# Antibody mutations against a DUF6429 domain-containing protein

Target, a DUF6429 domain-containing protein: MNNDLREKVKELTLILLYLTSWEEELLDMKYRRSWKGYDFGILDELADDDLISSGHRSKSVAITDAGINKAKVLLKKYEIEVN

Starting Fv, with heavy (HC) and light (LC) chains each numbered sequentially: VH: QVQLVQSGAEVKKPGSSVKVSCKASGYTFKNDFIHWVRQAPGQGLEWIGWIYPSYGVTEYNEKFKGKATITADESTNTAYMELSSLRSEDTAVYYCARGPDIGTLLYWGQGTLVTVSS VL: DIQMTQSPSTLSASVGDRVTITCRSSQSLNDTLNRGKLEWYQQKPGKAPKLLIYKASKLESGVPARFSGSGSGTEFTLTISSLQPDDFATYYCFQNYKSPFTFGQGTKVEVK

The predicted pose of the binder on its target:
């Protein structure tokens, strides 16, 4: 996979993580989680970019505030309407 | 320390255009939204739109579509707003603002007064 | 568009008073995260606005603890527990739930 295509896969993966995410409340904090249903190499890169946070052995990731913001911009870039 | 410095006051005739600049210093635009907000004399605040410079993605208040054009130049850390076909009711102070979330206006420029008079 | 209506428009108060400003939205501001997408800004004459409260109730760093925000859905409140001389200003609520983002008309807090 070339670098341009890999960047698009990362963008689309973040969009999918966001669109399939759910709200969770823990210790009086609310955040969005999504399942680890994607390439682990891509998920690792998204985590390195501080867009998601993944716990060891967790089946899901938390989407950071930066990740949520970037997903919303990408939805607009890709012209995906959400309500 | 983060600062947003805007271009100086402008006096314009009706029908002309103006381009206001907003230069950031002490910070890079990693994940950042730049907003424009106006305030007519003695009036409240109105949101114009935002730009996400990394992707060039914009969102406008429909009221200002066709009036305002928001752009950014990452190489100079500067955002711009151009107002076209100026009318007297476009007289206002125009602020740039930025924040880490899509709609949180944490850092503000000092404002740019645009006066439109015959 | 979501309209934001503040009350009162003008408020006369003395130092030490408890001040309450209400902001009502024409639509619910809760997202799927159940967070109020509402902020409060303070503005003094000739100055840019200053963020006080975000996510309806979160106090921005460096803002005095006498400021607090509450509410959800369509009704939100900014409270100043004991008004100080520095607090005479105009206050705006702002929704960032749905484009276009909109401000309330403002509440001027002035010396009684």
């Amino acid at each position: 996979m070339n670098n341009d295509l890999r960047e698009k896969v990362k963008e689309l993966t973040l969009i999918l993580l966001y669109l399939t995410s759910w709200e969770e409340e823990l210790l009086d904090m609310k955040y969005r989680r999504s399942w680890k249903g994607y390439d682990f190499g891509i998920l690792d890169e998204l985590a390195d970019d501080d867009l998601i946070s993944s716990g060891h052995r967790s089946k899901s990731v938390a989407i950071t505030d930066a990740g949520i913001n970037k997903a919303k911009v990408l939805l607009k870039k890709y012209e995906i309407e959400v309500n | 320390q983060v600062q947003l410095v805007q271009s100086g006051a402008e006096v314009k005739k009706p029908g002309s255009s103006v381009k206001v600049s907003c230069k950031a210093s002490g910070y890079t635009f990693k994940n950042d939204f730049i907003h424009w907000v106006r305030q007519a004399p003695g009036q409240g605040l109105e949101w114009i739109g935002w730009i996400y410079p990394s992707y060039g993605v914009t969102e406008y208040n429909e009221k200002f579509k066709g009036k305002a054009t928001i752009t950014a130049d990452e190489s100079t850390n500067t955002a711009y707003m151009e107002l076209s076909s100026l009318r007297s009711e476009d007289t206002a102070v125009y602020y740039c603002a930025r924040g880490p979330d899509i709609g949180t206006l944490l850092y503000w420029g000092q404002g740019t007064l645009v006066t439109v008079s015959s | 568009d979501i309209q934001m209506t503040q009350s009162p428009s003008t408020l006369s108060a003395s130092v030490g008073d408890r001040v309450t400003i209400t902001c009502r939205s024409s639509q619910s501001l809760n997202d799927t995260l159940n967070r109020g997408k509402l902020e409060w800004y303070q503005q003094k004459p000739g100055k840019a606005p200053k963020l006080l409260i975000y996510k309806a109730s979160k106090l921005e760093s460096g803002v005095p603890a006498r400021f607090s925000g509450s509410g959800s859905g369509t009704e939100f409140t900014l409270t100043i527990s004991s008004l100080q001389p520095d607090d005479f200003a105009t206050y705006y609520c702002f929704q960032n739930y749905k484009s276009p983002f909109t401000f309330g008309q403002g509440t001027k807090v002035e010396v009684k």

All structures and effects on binding were computed, and none was measured.

## Round 1: HC Tyr52 to Arg, HC Ile102 to Asp

Honestly, this mutant looked like a large step backward in predicted binding. HC Tyr52 had packed against target Val73, while HC Ile102 had rested on target Lys72 and hydrogen-bonded through its backbone to target Asn69. Charges probably suited these packing roles poorly, but no reliable pose emerged. The starting design stayed.

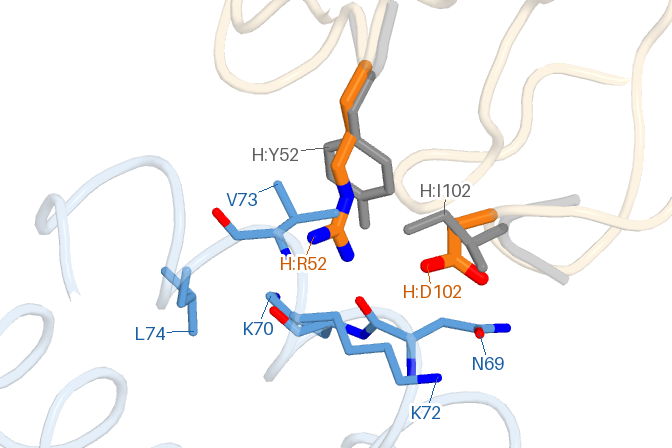
HC Tyr52 to Arg and Ile102 to Asp overlaid on the earlier pose near target Asn69, Lys72 and Val73, with old side chains gray, new ones orange and target residues blue. Dashes in these pictures mark polar contacts in a single prediction; the text goes by what most predictions agree on, which may be fewer bonds.

## Round 2: LC Leu33 to Thr, LC Asn34 to Gly

A note on this pair: predicted binding went down, and both were dropped. LC Leu33 had leaned on target Arg32, whereas LC Asn34 had no stable partner. Smaller, polar threonine may have packed less well, or glycine loosened the loop; the pose was too uncertain to tell.

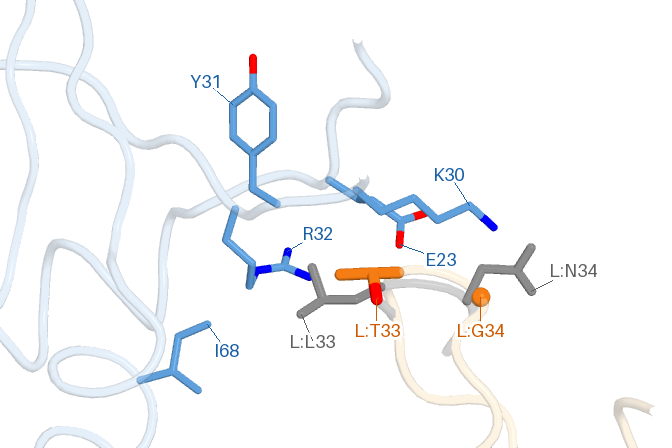
LC Leu33 to Thr and Asn34 to Gly overlaid on the earlier pose near target Arg32.

## Round 3: HC Trp50 to Leu, HC Val57 to Ile, HC Ile102 to His

The way I saw it, this rejected trio was a large loss for predicted binding. HC Trp50 had grazed target Lys76, and HC Val57 had nestled against target Val73, Lys76 and Lys77. Reshaping both along with HC Ile102 may have spoiled the fit, though the complex could not be placed reliably.

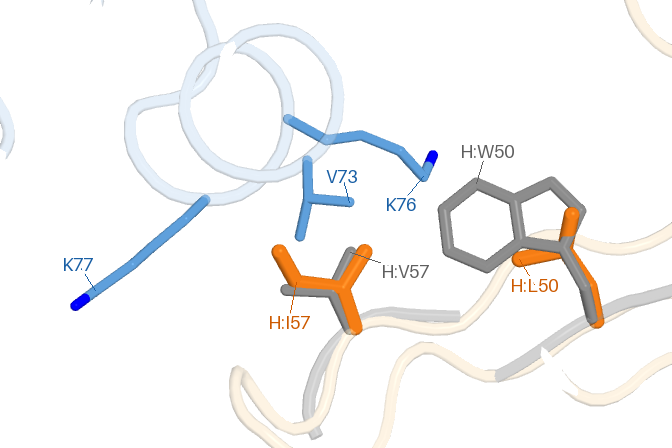
HC Trp50 to Leu and Val57 to Ile overlaid on the earlier pose beside target Val73, Lys76 and Lys77.

## Round 4: LC Asn34 to Asp, LC Glu60 to Gln

Upon these mutations, the complex was predicted to form much more readily, making this the best design so far. Previously unengaged, LC position 34 now made a salt bridge to target Arg32 and hydrogen bonds to target Tyr18 and, through backbone, Lys72. Nearby, LC Asp31 paired with target Lys30, and LC Leu33 spread onto target Lys30 and Tyr31.

The acid probably suited this basic patch enough to offset its closeness to target Glu23 and a lost backbone bond from HC Pro100 to target Asn69. LC position 60 made no lasting contact in either form, though its share was not isolated.

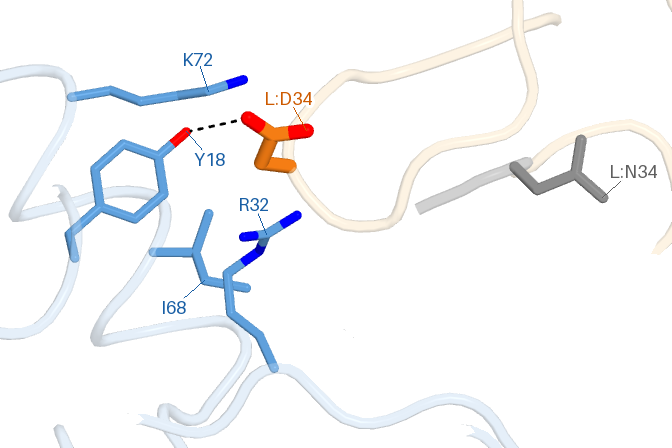
LC Asn34 to Asp near target Tyr18, Arg32 and Lys72, with the old binder overlaid on the new pose.

## Round 5: HC Glu59 to His, LC Leu33 to Gly, LC Lys55 to Arg

These mutations appeared to impair modelled binding severely and were discarded. HC Glu59 had only brushed target Lys76, and LC Lys55 had paired with target Asp65. Glycine removed the LC Leu33 side chain that covered target Glu23, Lys30, Tyr31 and Arg32, a plausible cause that remained unconfirmed without a dependable pose.

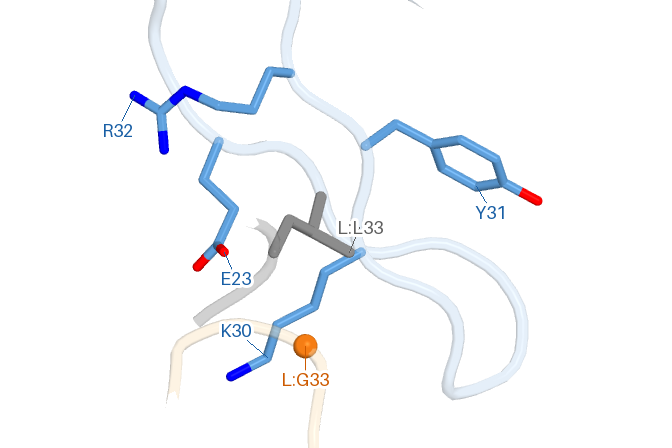
LC Leu33 to Gly beside target Glu23, Lys30, Tyr31 and Arg32.

## Round 6: HC Ile34 to Val, LC Thr32 to Asp, LC Arg35 to Asn

Honestly, this mutant looked like an improvement in predicted binding, and it became the best design so far. LC Thr32 had skimmed target Glu23; aspartate formed a salt bridge with target Arg32 despite that neighboring acid. LC position 35 gave up glancing contacts with target Lys72 and Asn83, and HC position 34 stayed unengaged.

LC Asp34 settled against target Lys30 as LC Asp31 lost its bridge there, and HC Asn31 gained a hydrogen bond to the backbone of target Ala66. Adding an acid and removing an arginine plausibly improved the charge match.

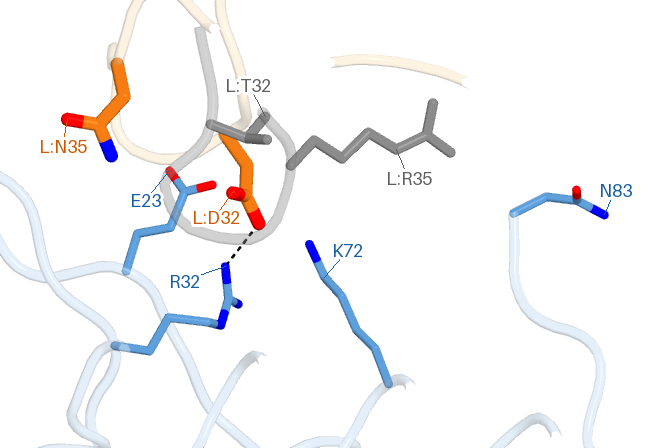
LC Thr32 to Asp and Arg35 to Asn with target Glu23, Arg32, Lys72 and Asn83.

## Round 7: HC Lys30 to Ile, HC Tyr55 to Phe, HC Val57 to Leu

A note on this set: computed binding fell, so it was not kept. HC Ile30 still touched target Asp49, and HC Leu57 retained valine's partners. HC Phe55 kept target Val73, Leu74 and Lys77 but lost the packing on target Glu11 and Lys70 and the hydrogen bond to Glu11. The missing hydroxyl may therefore have mattered.

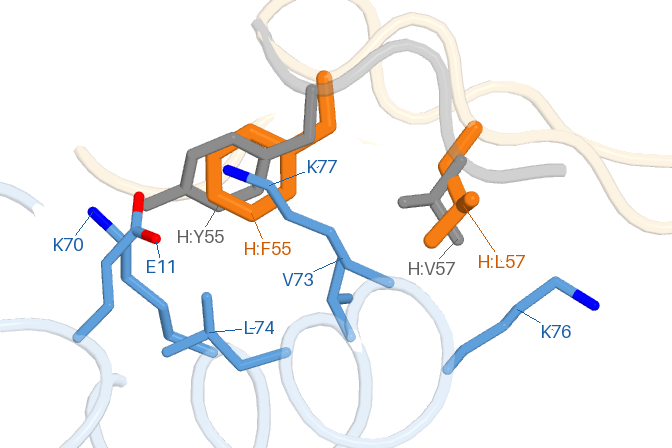
HC Tyr55 to Phe and Val57 to Leu among target Glu11, Lys70, Val73 and Lys77.

## Round 8: HC Pro53 to Val, LC Lys55 to Arg

The way I saw it, this pair was a gain for predicted binding, and it became the best design so far. LC Arg55 preserved lysine's salt bridge to target Asp65, perhaps with better geometry from its broader charged group. HC position 53 had no persistent contact before or after, and HC Trp50 stopped packing on target Lys76. The contacts did not explain the gain.

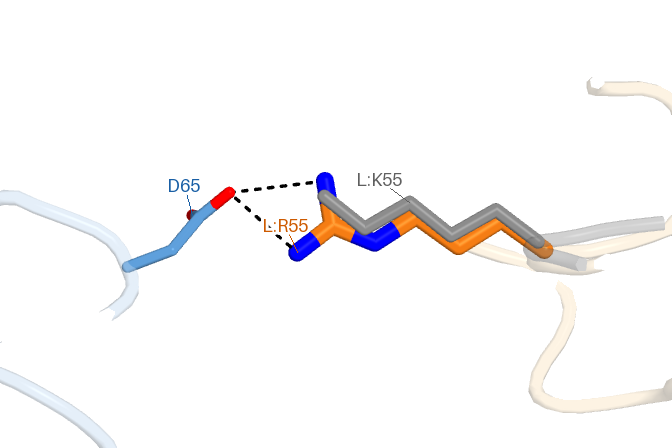
LC Lys55 to Arg beside target Asp65.

## Round 9: HC Phe33 to Leu, HC Thr58 to Val, LC Asp34 to Val

With these three, the complex was predicted to form far less readily, and none was retained. HC Phe33 had covered target Asn69 and Val73, HC Thr58 had grazed target Lys76, and LC Asp34 had bridged to target Lys30. Losing both a ring and a charge was probably costly, although no trustworthy pose resulted.

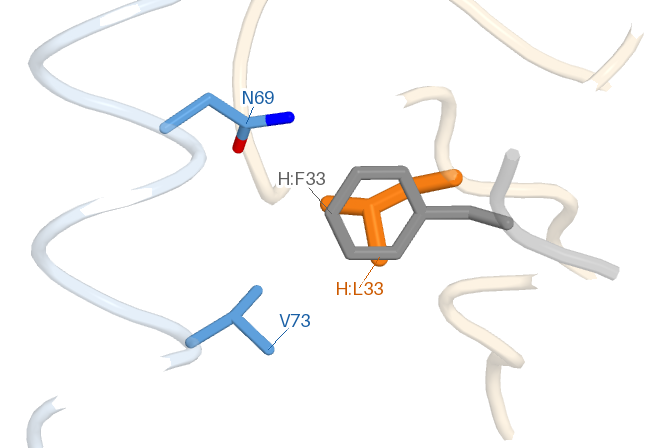
HC Phe33 to Leu beside target Asn69 and Val73.

## Round 10: HC Val34 to Ile, LC Asp32 to Ile, LC Asp34 to Asn

This combination appeared to weaken modelled binding greatly and was set aside. HC Val34 had no regular target contact, but the two LC aspartates had paired with target Arg32 and Lys30. Neutral replacements could not supply those salt bridges, a likely explanation, though the new pose was unresolved.

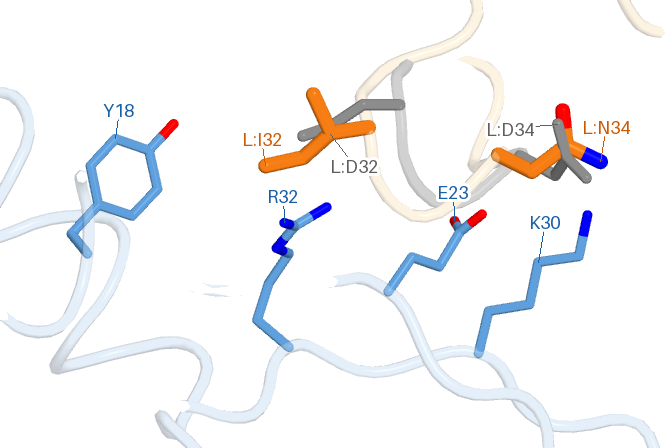
LC Asp32 to Ile and Asp34 to Asn near target Lys30 and Arg32.

## Round 11: HC Tyr52 to Val, HC Ile102 to Ser, LC Asp32 to Tyr

Honestly, this mutant looked like a major setback for predicted binding, and it went no further. It shrank the HC side chains lying on target Val73, Asn69 and Lys72 and removed the acid facing target Arg32. Any of these could have hurt, and the model offered no firm placement.

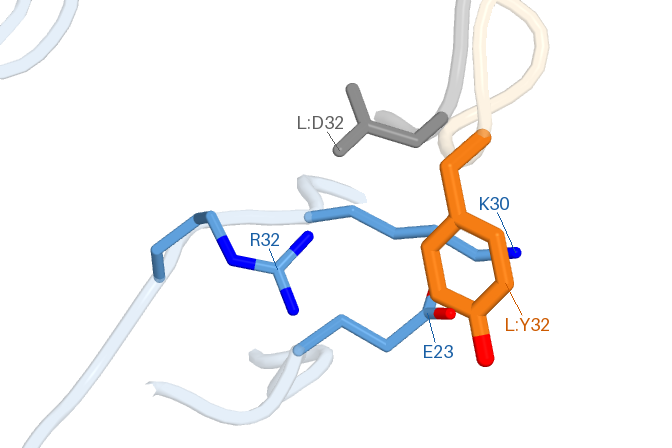
LC Asp32 to Tyr overlaid on the earlier pose near target Glu23, Lys30 and Arg32.

## Round 12: HC Val57 to Leu, LC Arg55 to Val

A note on these two: expected binding dropped sharply, and both were rejected. HC Leu57 again kept target Val73, Lys76 and Lys77, although HC Tyr55 lost its packing on target Glu11. Short, uncharged LC Val55 abandoned the salt bridge to target Asp65. That seemed the likelier cause, and small packing gains elsewhere did not compensate.

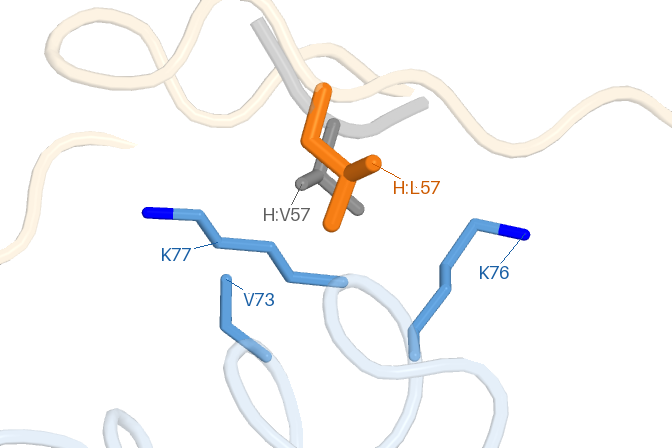
HC Val57 to Leu beside target Val73, Lys76 and Lys77.

## Round 13: LC Asp32 to Thr, LC Asp34 to Asn

The way I saw it, this double reversion was a loss for predicted binding, so the aspartates stayed. LC Thr32 hydrogen-bonded to target Glu23 and Arg32, while LC Asn34 hardly reached target Lys30. Both salt bridges were gone, suggesting that neutral polar groups were poor substitutes for charge here.

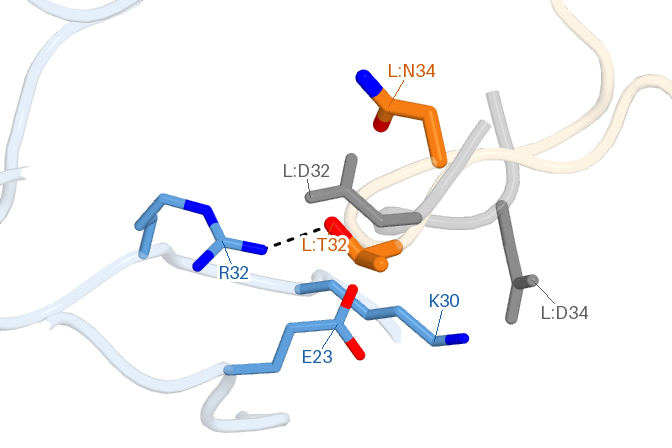
LC Asp32 to Thr and Asp34 to Asn with target Glu23, Lys30 and Arg32.

## Round 14: HC Asn31 to His, HC Glu59 to Asp, LC Leu33 to Ile

After these mutations, the modelled complex formed much less readily, and they were abandoned. HC His31 touched target Ala66 without asparagine's hydrogen bond, while HC Asp59 preserved glutamate's salt bridge to target Lys76. LC Ile33 left target Lys30, Tyr31 and Arg32 for Tyr18, perhaps because its earlier branching fitted poorly. HC Lys30 also lost its bridge to target Asp49.

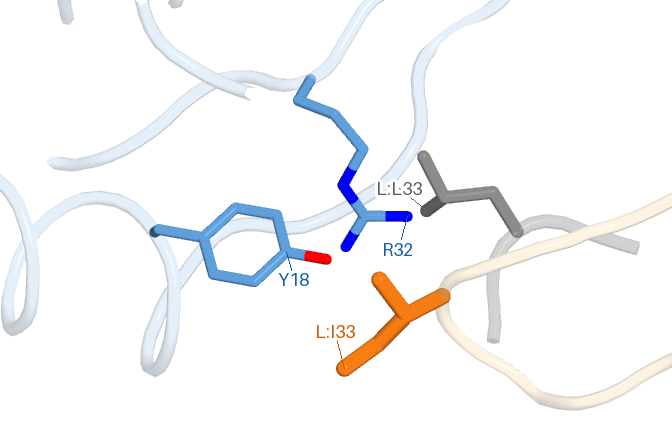
LC Leu33 to Ile near target Tyr18 and Arg32, with the old binder overlaid on the new pose.

## Round 15: HC Ile102 to Val, LC Leu33 to Gly

This pair appeared to impair predicted binding badly and was not carried forward. HC Val102 still packed against target Asn69 but lost the backbone bond to it and the contact with target Lys72. LC Gly33 only skimmed target Glu23 and Lys30, and LC Asp34 lost its salt bridge, hinting that leucine had also positioned the loop.

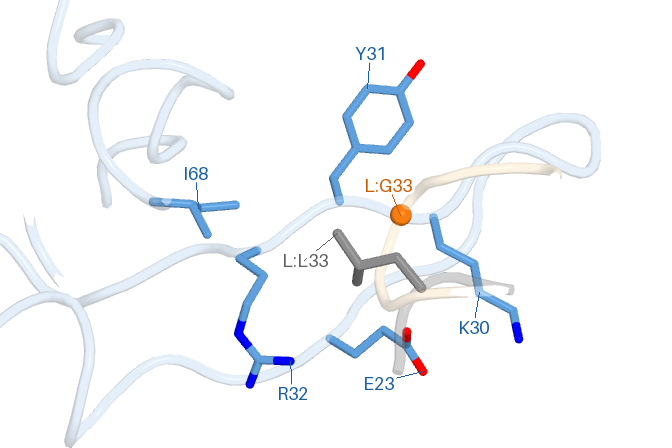
LC Leu33 to Gly near target Glu23, Lys30, Tyr31 and Arg32.

## Round 16: HC Asp32 to Asn, LC Arg55 to Lys

Honestly, this mutant looked like a big step backward in computed binding and was dropped. LC Lys55 still paired with target Asp65. HC position 32 had no consistent contact either way, yet neighboring HC Lys30 and Asn31 lost their bonds to target Asp49 and Ala66. The aspartate may have organized that loop, though a preference for LC arginine remained possible.

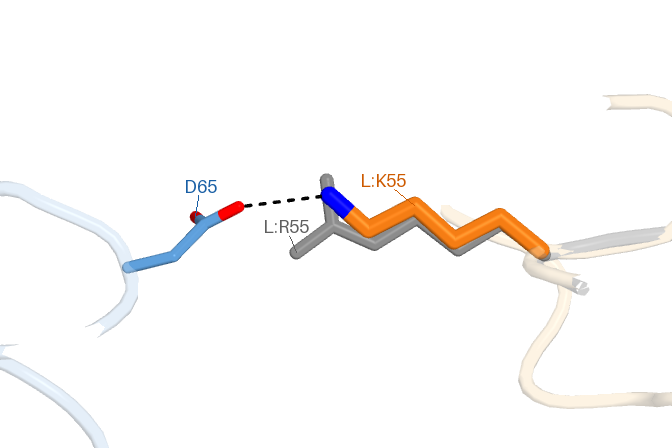
LC Arg55 to Lys beside target Asp65.

## What the predictions favored

The best design overall came from round 8, with a confidently modelled interface and far better predicted binding than the start. It carried HC Ile34 to Val and Pro53 to Val, plus LC Thr32 to Asp, Asn34 to Asp, Arg35 to Asn, Lys55 to Arg and Glu60 to Gln.

Final sequence: VH: QVQLVQSGAEVKKPGSSVKVSCKASGYTFKNDFVHWVRQAPGQGLEWIGWIYVSYGVTEYNEKFKGKATITADESTNTAYMELSSLRSEDTAVYYCARGPDIGTLLYWGQGTLVTVSS VL: DIQMTQSPSTLSASVGDRVTITCRSSQSLNDDLDNGKLEWYQQKPGKAPKLLIYRASKLQSGVPARFSGSGSGTEFTLTISSLQPDDFATYYCFQNYKSPFTFGQGTKVEVK

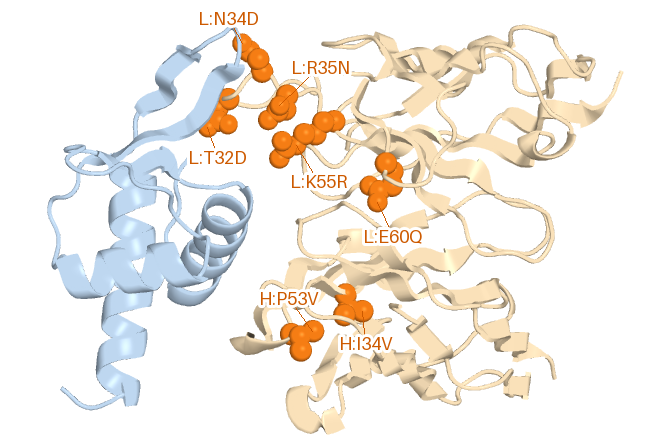
The final complex, with the target pale blue, the binder pale orange and mutated side chains as orange spheres.

No mutation was tested alone, so these preferences were inferred from combinations. Against the target's helical face from Asn69 to Lys77, the predictions favored aromatic HC Phe33 and Tyr52, aliphatic HC Val57 and Ile102, and HC Tyr55 with its hydroxyl reaching target Glu11. At target Lys30, Tyr31 and Arg32, they favored LC Leu33 flanked by two aspartates.

Around the edges, they favored LC Arg55 opposite target Asp65, HC Lys30 opposite target Asp49, an acid at HC position 59 for target Lys76, and hydrogen bonds from HC Asn31 and Asp101 to target Ala66 and Asn69. They disfavored combinations that shrank or charged the packing residues, replaced LC Leu33, or neutralized the LC salt bridges or HC Asp32.